# Editing an antibody Fv against HypA

The target is the hydrogenase maturation factor HypA from a Nitrospinota bacterium, a member of a family that helps deliver nickel to hydrogenases. The site centers on its N-terminal helix, roughly Val6 to Ala19, flanked by Leu51, Thr55 and Ile56 and by a strand running from Leu104 to Val106.

Target sequence: MHELAVAQSMMAVVMENAAANNAKKITRIELVVGKLAGVVPDALRFCFETLKEETIAKDAALIIHEVAATAHCATCNLEREVGLYDYFCPTCEGPVFPKGGDELNVKDIEIE

Starting Fv: VH: QVQLQESGPGLVKPSETLSLTCTVSGYPTILFAYFGWIRQPPGKGLEWIGSIYTAGGTYYNPSLKTRVTISVDTSKNQFSLKLSSVTAADTAVYYCARLSRSLENLSNIHNLYIDIWGQGTMVTVSS VL: QSALTQPPSASGSPGQSVTISCTGTSSDIGGSSSVSWYQQHPGKAPKLMIYEDSNRSSGVPDRFSGSKSGNTASLTVSGLQAEDEADYYCSSLTSDGIWVFGGGTKLTVL

Folding the sequences together gives this model.
Amino acid sequence: MHELAVAQSMMAVVMENAAANNAKKITRIELVVGKLAGVVPDALRFCFETLKEETIAKDAALIIHEVAATAHCATCNLEREVGLYDYFCPTCEGPVFPKGGDELNVKDIEIE
Amino acid sequence: QVQLQESGPGLVKPSETLSLTCTVSGYPTILFAYFGWIRQPPGKGLEWIGSIYTAGGTYYNPSLKTRVTISVDTSKNQFSLKLSSVTAADTAVYYCARLSRSLENLSNIHNLYIDIWGQGTMVTVSS
Amino acid sequence: QSALTQPPSASGSPGQSVTISCTGTSSDIGGSSSVSWYQQHPGKAPKLMIYEDSNRSSGVPDRFSGSKSGNTASLTVSGLQAEDEADYYCSSLTSDGIWVFGGGTKLTVL
């Protein structure tokens, strides 16, 4: 499961940060997940709920910020919000080139 | 502060197994952490031996893969190195290390760097 | 043997700048892999200086900088000081998860 590997990577980042700050408890983890990142937020949340058991993150809230991608159509000179399979400008049917939306990172960690 | 300390015999006979333990302090548990072993023969450069993700798998230097085992004991916050069939060429300072990774891309599990080194322990292979 | 090539030595006078190169391939430095740099004084463990090509580790002076272009990474030490005399190692992690080090560069402050 791709989301399990992502959740394991997240836990590594979170635990490293907790150790660096001598944290006793993790209360909140904020992620940024782009719509083009290929990650299903609900599946990622399920993986986190499984991995957090018996850790200092067991009571942590996981906040997932979904981020849209945009694409520039040079023909129309327009910015468009795009999904994973949007390859063409809806106005001129020319190709578009996405920018952003592939984010997959830890934004913030709150600790006690 | 996170600290790493190597321990184990400083002298190992040829053909025997070199065995080292790294004790990690400053973590409540070392589960979900990346660690590694690096060695440096006297007067020579650094050589990566292998790495471990404590909730997952191991990666080994191909030149050592048939002789090396890295394992973890999360109940003791320790990870270990075993290197079998040693020769004089295995004489080196051995470092345990913590590996850190980027906050910027969780899907790139190979984007690691060594942010904390142990003090190192000299292991001599001699009759 | 090392997959990354460094000059065996480099030198400069106090206050000058020195650049140490680290050359690899498209499968390590040239790919999406991140380069790190380590300083080692005699008899001591290495210390992380630069990670992810150009980020300074905590407590590293801003006169240390890293960059990468193509298959070559560079460590630049500006405003050389006597304590900068040490061995410097680059490293990269390949797409196959293999960790490679450069052979090391002995930096001498004249």

All structures and binding effects here are computed, not measured. H: and L: mark the antibody's heavy and light chains, and unprefixed residues belong to the target. Numbering is sequential along each chain, not by an antibody scheme. Each mutant is built on and compared with the template, the best design so far.

## H:Arg101 to Lys and H:Leu103 to Ala

Carrying H:Arg101 to Lys and H:Leu103 to Ala, the binder is predicted to interact with the target much more strongly than the starting design does. Both positions lie in CDR-H3. The arginine hydrogen-bonds to Ser9 and rests on Val13, whereas the lysine gives up that bond and lies against Ala12 and Val13. At 103, alanine loses leucine's contact with Val13 but keeps the backbone hydrogen bond to Val106.

Less bulk may let the loop settle between helix and strand, though this mutant cannot separate the two edits. It becomes the template.

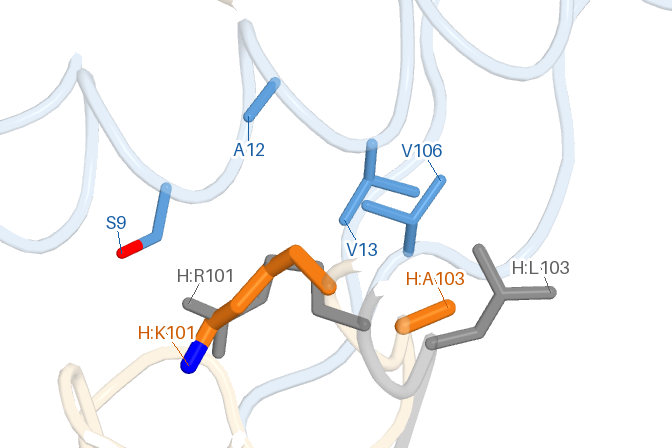
H:Arg101 to Lys and H:Leu103 to Ala near Ser9, Ala12, Val13 and Val106, with old side chains gray, new ones orange and target residues blue. The close-ups each come from a single predicted structure, whose polar contacts are dashed; the description keeps to bonds found in a majority of the models.

## H:Tyr27 to Lys

Consider H:Tyr27 to Lys, which is expected to worsen binding sharply. The CDR-H1 tyrosine covers Ala19, and with lysine the complex has no reliable modelled arrangement. A flexible, charged chain is probably a poor replacement for a broad ring over a methyl group.

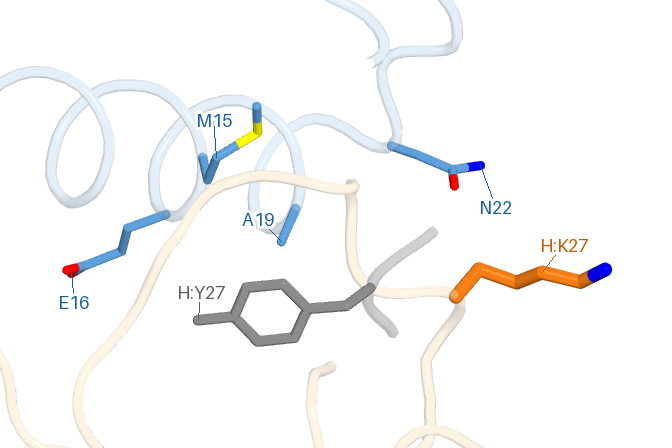
H:Tyr27 to Lys, overlaid on the template's pose, with Met15, Glu16, Ala19 and Asn22.

## H:Leu106 to Asn

With H:Leu106 to Asn, predicted affinity sinks far below the template's. This CDR-H3 leucine nestles between helix and strand, touching Val6, Ser9, Met10, Leu104, Asn105 and Val106, while its backbone hydrogen-bonds to Ser9 and Leu104. The mutant cannot be placed with confidence. Asparagine is similar in size, so the likely problem is a polar amide in a largely greasy pocket.

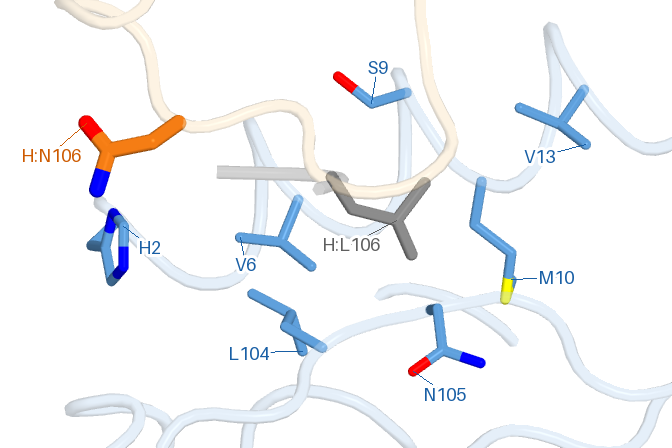
H:Leu106 to Asn, superposed on the template's pose, among Val6, Ser9, Met10, Leu104 and Asn105.

## H:Phe32 to Ile

Carrying H:Phe32 to Ile, the binder forms a far weaker predicted interaction than the template. The CDR-H1 ring sits on a hydrophobic patch made by Met11, Met15 and Leu51, and the isoleucine version finds no convincing pose. Hydrophobicity alone seems insufficient, perhaps because a shorter, branched side chain cannot span the patch.

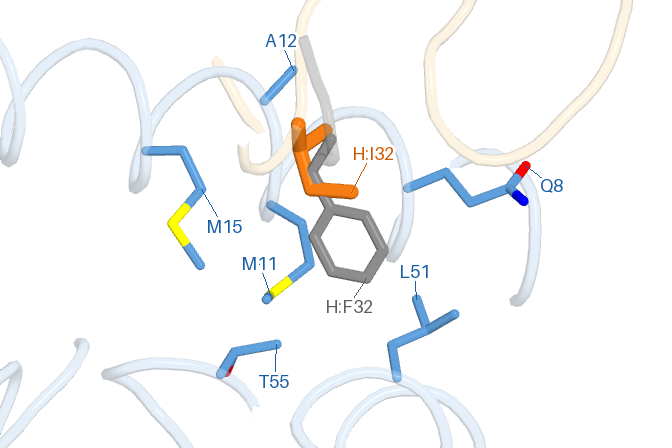
H:Phe32 to Ile, laid onto the template's pose, facing Met11, Met15, Leu51 and Thr55.

## H:Phe32 to Leu and H:Leu106 to Met

Consider H:Phe32 to Leu together with H:Leu106 to Met, a pairing that greatly worsens computed binding. Both side chains stay hydrophobic, yet the docking becomes uncertain. Leucine may cover the Met11 patch less well than a ring, and methionine may fit the pocket by Met10 less snugly than leucine. Either edit, or both, could be responsible.

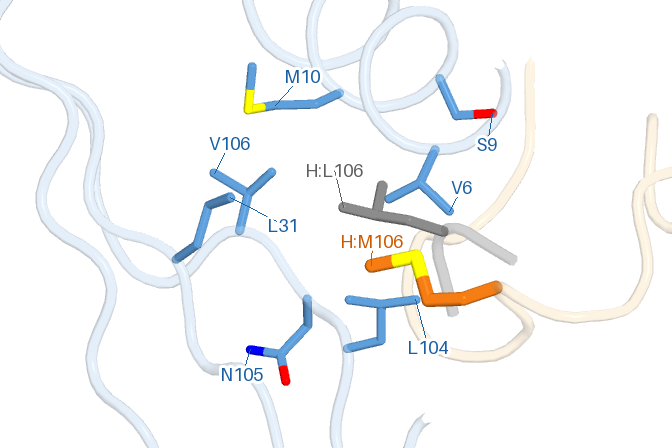
H:Leu106 to Met, placed on the template's pose, with Val6, Met10, Leu31, Leu104 and Val106.

## H:Arg98 to Gln

The H:Arg98 to Gln mutant's predicted affinity falls well below the template's. At the base of CDR-H3, the arginine lies against Glu16 and forms a salt bridge with it. No dependable pose emerges with glutamine, which can hydrogen-bond but has no charge. That charge may matter all the more because H:Asp115 also sits near Glu16, and the two acids should repel.

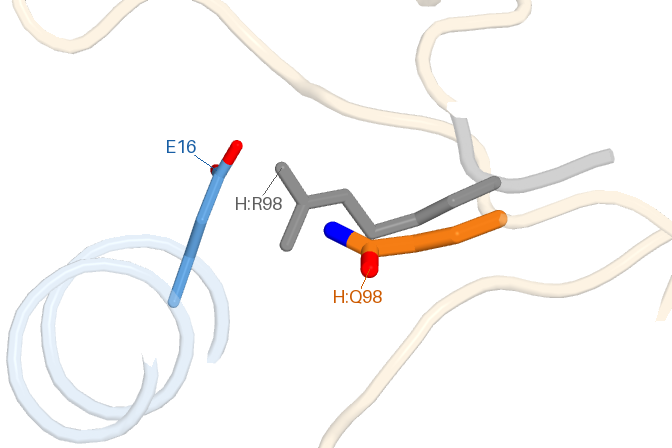
H:Arg98 to Gln beside Glu16.

## H:Arg98 to Tyr

Carrying H:Arg98 to Tyr, the binder is modelled as binding much more weakly than the template, again without a trustworthy pose. Tyrosine offers bulk and a hydroxyl but cannot replace the salt bridge. Two quite different neutral residues faring so poorly suggests that Glu16 wants a positive partner.

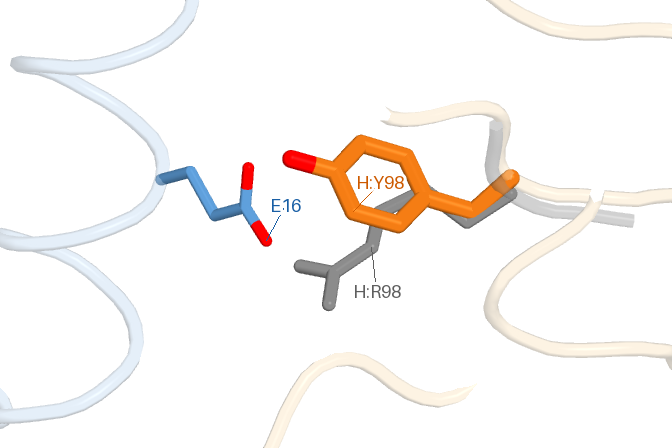
H:Arg98 to Tyr next to Glu16.

## H:Ser100 to His and H:Asn105 to Val

Consider H:Ser100 to His with H:Asn105 to Val, which together weaken predicted binding severely. In the template, the serine hydrogen-bonds to Glu16 and the asparagine only grazes Leu104. The mutant's position on the target is unresolved. Histidine could crowd Glu16, or the β-branched valine could distort CDR-H3, and the pair does not tell us which.

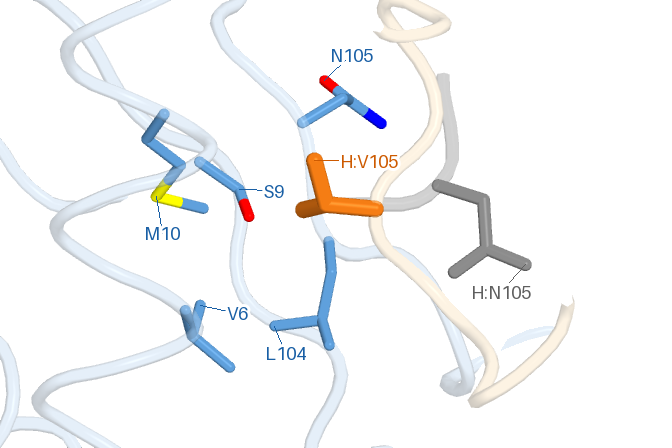
H:Asn105 to Val near Val6, Ser9, Met10, Leu104 and Asn105.

## H:Tyr53 to Phe and H:Ser107 to Tyr

With H:Tyr53 to Phe and H:Ser107 to Tyr, predicted affinity drops below the template's. In CDR-H2, phenylalanine loses tyrosine's hydrogen bond to the Gln8 backbone, stays against Gln8 and adds Ala12. In CDR-H3, where serine merely brushes His2, Val6 and Leu104, the new tyrosine presses on all three and hydrogen-bonds to His2.

Elsewhere, H:Leu31 reaches Glu54, and H:Phe32 trades Met15 for Gln8 and Ala12. H:Lys101 leaves Val13, and H:Ala103 loses its backbone bond to Val106. The new contacts seem to come at the cost of how CDR-H3 is seated.

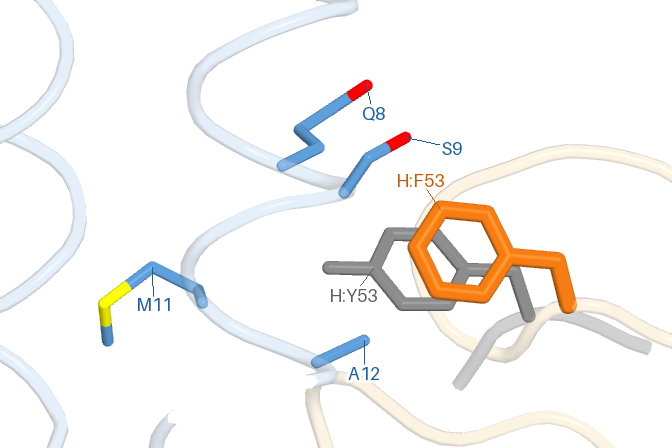
H:Tyr53 to Phe with Gln8, Ser9, Met11 and Ala12.

## H:Ser100 to Asn

Carrying H:Ser100 to Asn, the binder makes a much weaker computed interaction than the template, and its placement is uncertain. An amide could in principle replace serine's hydrogen bond to Glu16, but it is larger and has a different geometry. Together with the histidine-containing mutant, this suggests there is room only for a small donor.

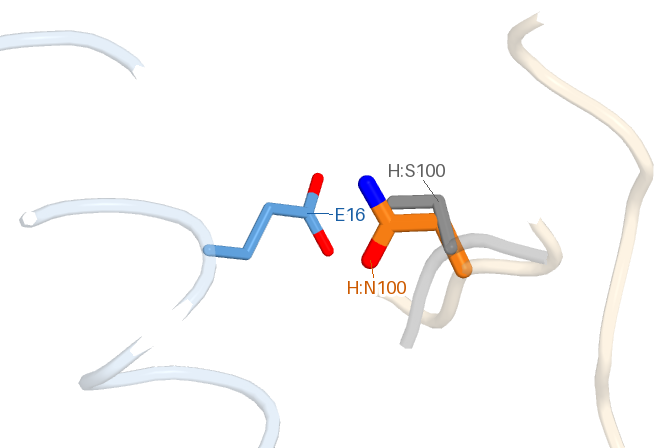
H:Ser100 to Asn, overlaid on the template's pose, beside Glu16.

## H:Lys101 to Gly

Consider H:Lys101 to Gly, which is expected to make binding far worse. The lysine lies across Ala12 and Val13, and without it no well-defined complex is predicted. Glycine removes both that packing and a positive charge, and it may also leave the loop too flexible.

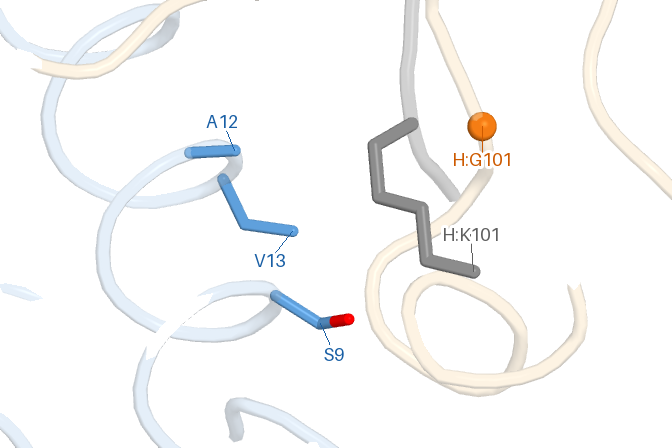
H:Lys101 to Gly, superposed on the template's pose, with Ser9, Ala12 and Val13.

## H:Tyr53 to Phe

The H:Tyr53 to Phe mutant's predicted affinity rises above the template's. The ring stays on Gln8 without the hydrogen bond to its backbone, and H:Phe32 slips off Met15. These losses do not explain the gain, though the hydroxyl may cost more to desolvate than its bond repays.

This result also points to H:Ser107 to Tyr as the liability in the earlier pair. H:Phe53 joins the template.

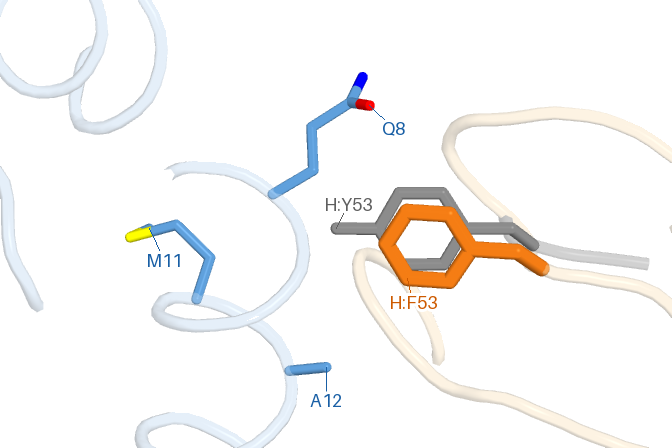
H:Tyr53 to Phe against Gln8, Met11 and Ala12.

## H:Lys101 to Arg

Carrying H:Lys101 to Arg, the binder is predicted to hold the target more strongly than the template does. In the current template, the lysine touches Val13 and its backbone hydrogen-bonds to Glu16. Arginine keeps only the Val13 contact, so the contacts offer no clear reason for the improvement.

The edit is carried forward and restores the starting residue. That suggests the first mutant's gain came from H:Leu103 to Ala, with the lysine a passenger.

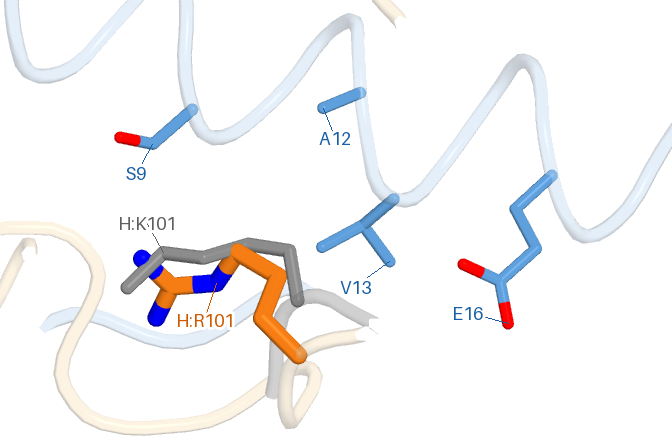
H:Lys101 to Arg near Ser9, Ala12, Val13 and Glu16.

## H:Asn105 to Leu

Consider H:Asn105 to Leu, which worsens modelled binding greatly. In this template, the asparagine's backbone hydrogen-bonds to both Leu104 and Asn105. Leucine keeps only the first bond and packs against Ser9, Met10 and Leu104, a surface H:Leu106 already uses.

H:Leu31 gains Glu54 and H:Phe32 gains Thr55, but H:Arg101 loses Val13, H:Glu104 loses Asn105, and the backbone bond from H:Ala103 to Val106 disappears. As with the H:Tyr107 mutant, added hydrophobic contact appears to pull the loop away from its pairing with the strand.

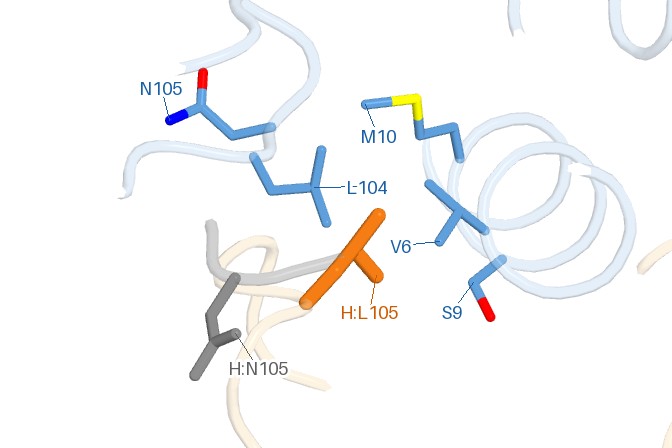
H:Asn105 to Leu among Val6, Ser9, Met10, Leu104 and Asn105.

## L:Gly97 to Tyr

The L:Gly97 to Tyr mutant's predicted affinity stays about level with the template's. Neither residue makes a persistent contact with the target from this CDR-L3 position, which probably explains the indifference. The edit is not kept.

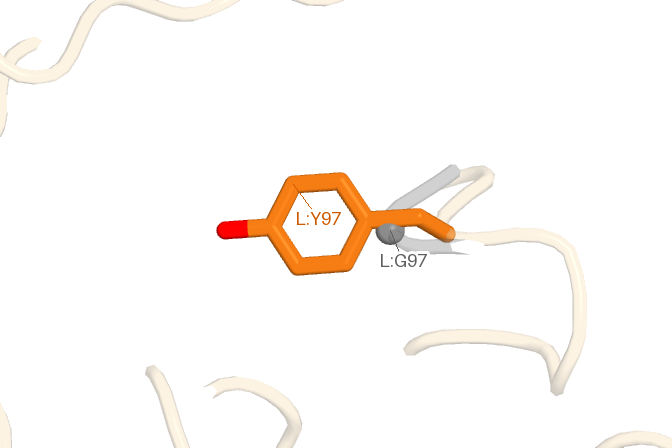
L:Gly97 to Tyr, with no target residue close enough to draw.

## The final design

The best design is the template left by H:Lys101 to Arg. It differs from the start only by H:Leu103 to Ala and H:Tyr53 to Phe, yet its predicted binding is far stronger, and its interface is modelled with confidence.

Final Fv: VH: QVQLQESGPGLVKPSETLSLTCTVSGYPTILFAYFGWIRQPPGKGLEWIGSIFTAGGTYYNPSLKTRVTISVDTSKNQFSLKLSSVTAADTAVYYCARLSRSAENLSNIHNLYIDIWGQGTMVTVSS VL: QSALTQPPSASGSPGQSVTISCTGTSSDIGGSSSVSWYQQHPGKAPKLMIYEDSNRSSGVPDRFSGSKSGNTASLTVSGLQAEDEADYYCSSLTSDGIWVFGGGTKLTVL

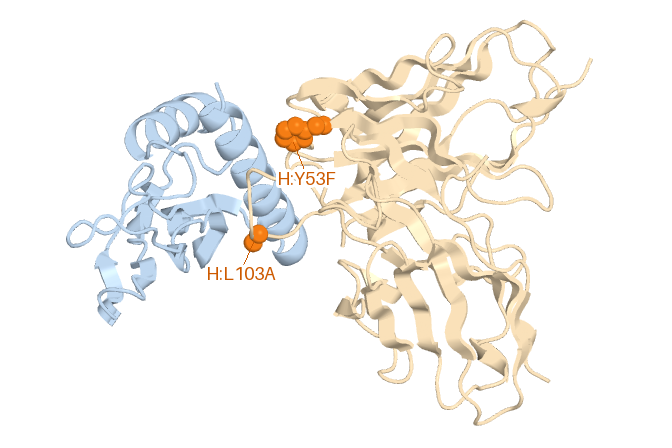
The whole final complex, with the target pale blue, the binder pale orange and side chains that differ from the start as orange spheres.

## What this target wants from a binder

The predictions favor a heavy-chain interface that covers the helix and pairs with the neighboring strand. Along the helix, they favor aromatic rings: H:Phe32 on Met11 and Leu51, H:Tyr27 on Ala19, and H:Phe53, without a hydroxyl, on Gln8 and Ala12. Glu16 is best served by the positive charge of H:Arg98 and the small hydroxyl of H:Ser100. Val13 suits a long side chain at H:101, with arginine ahead of lysine and glycine far behind.

At the strand, the preferred arrangement is H:Leu106 in the hydrophobic pocket, a small alanine at H:103 and asparagine at H:105, with their backbones bonded to the stretch from Leu104 to Val106.

The models argue against a polar residue in that pocket, replacing the CDR-H1 rings, removing the charge at H:98 or enlarging H:100. They also disfavor large hydrophobic side chains at H:105 and H:107, where extra contacts come with the loss of the backbone bond to Val106.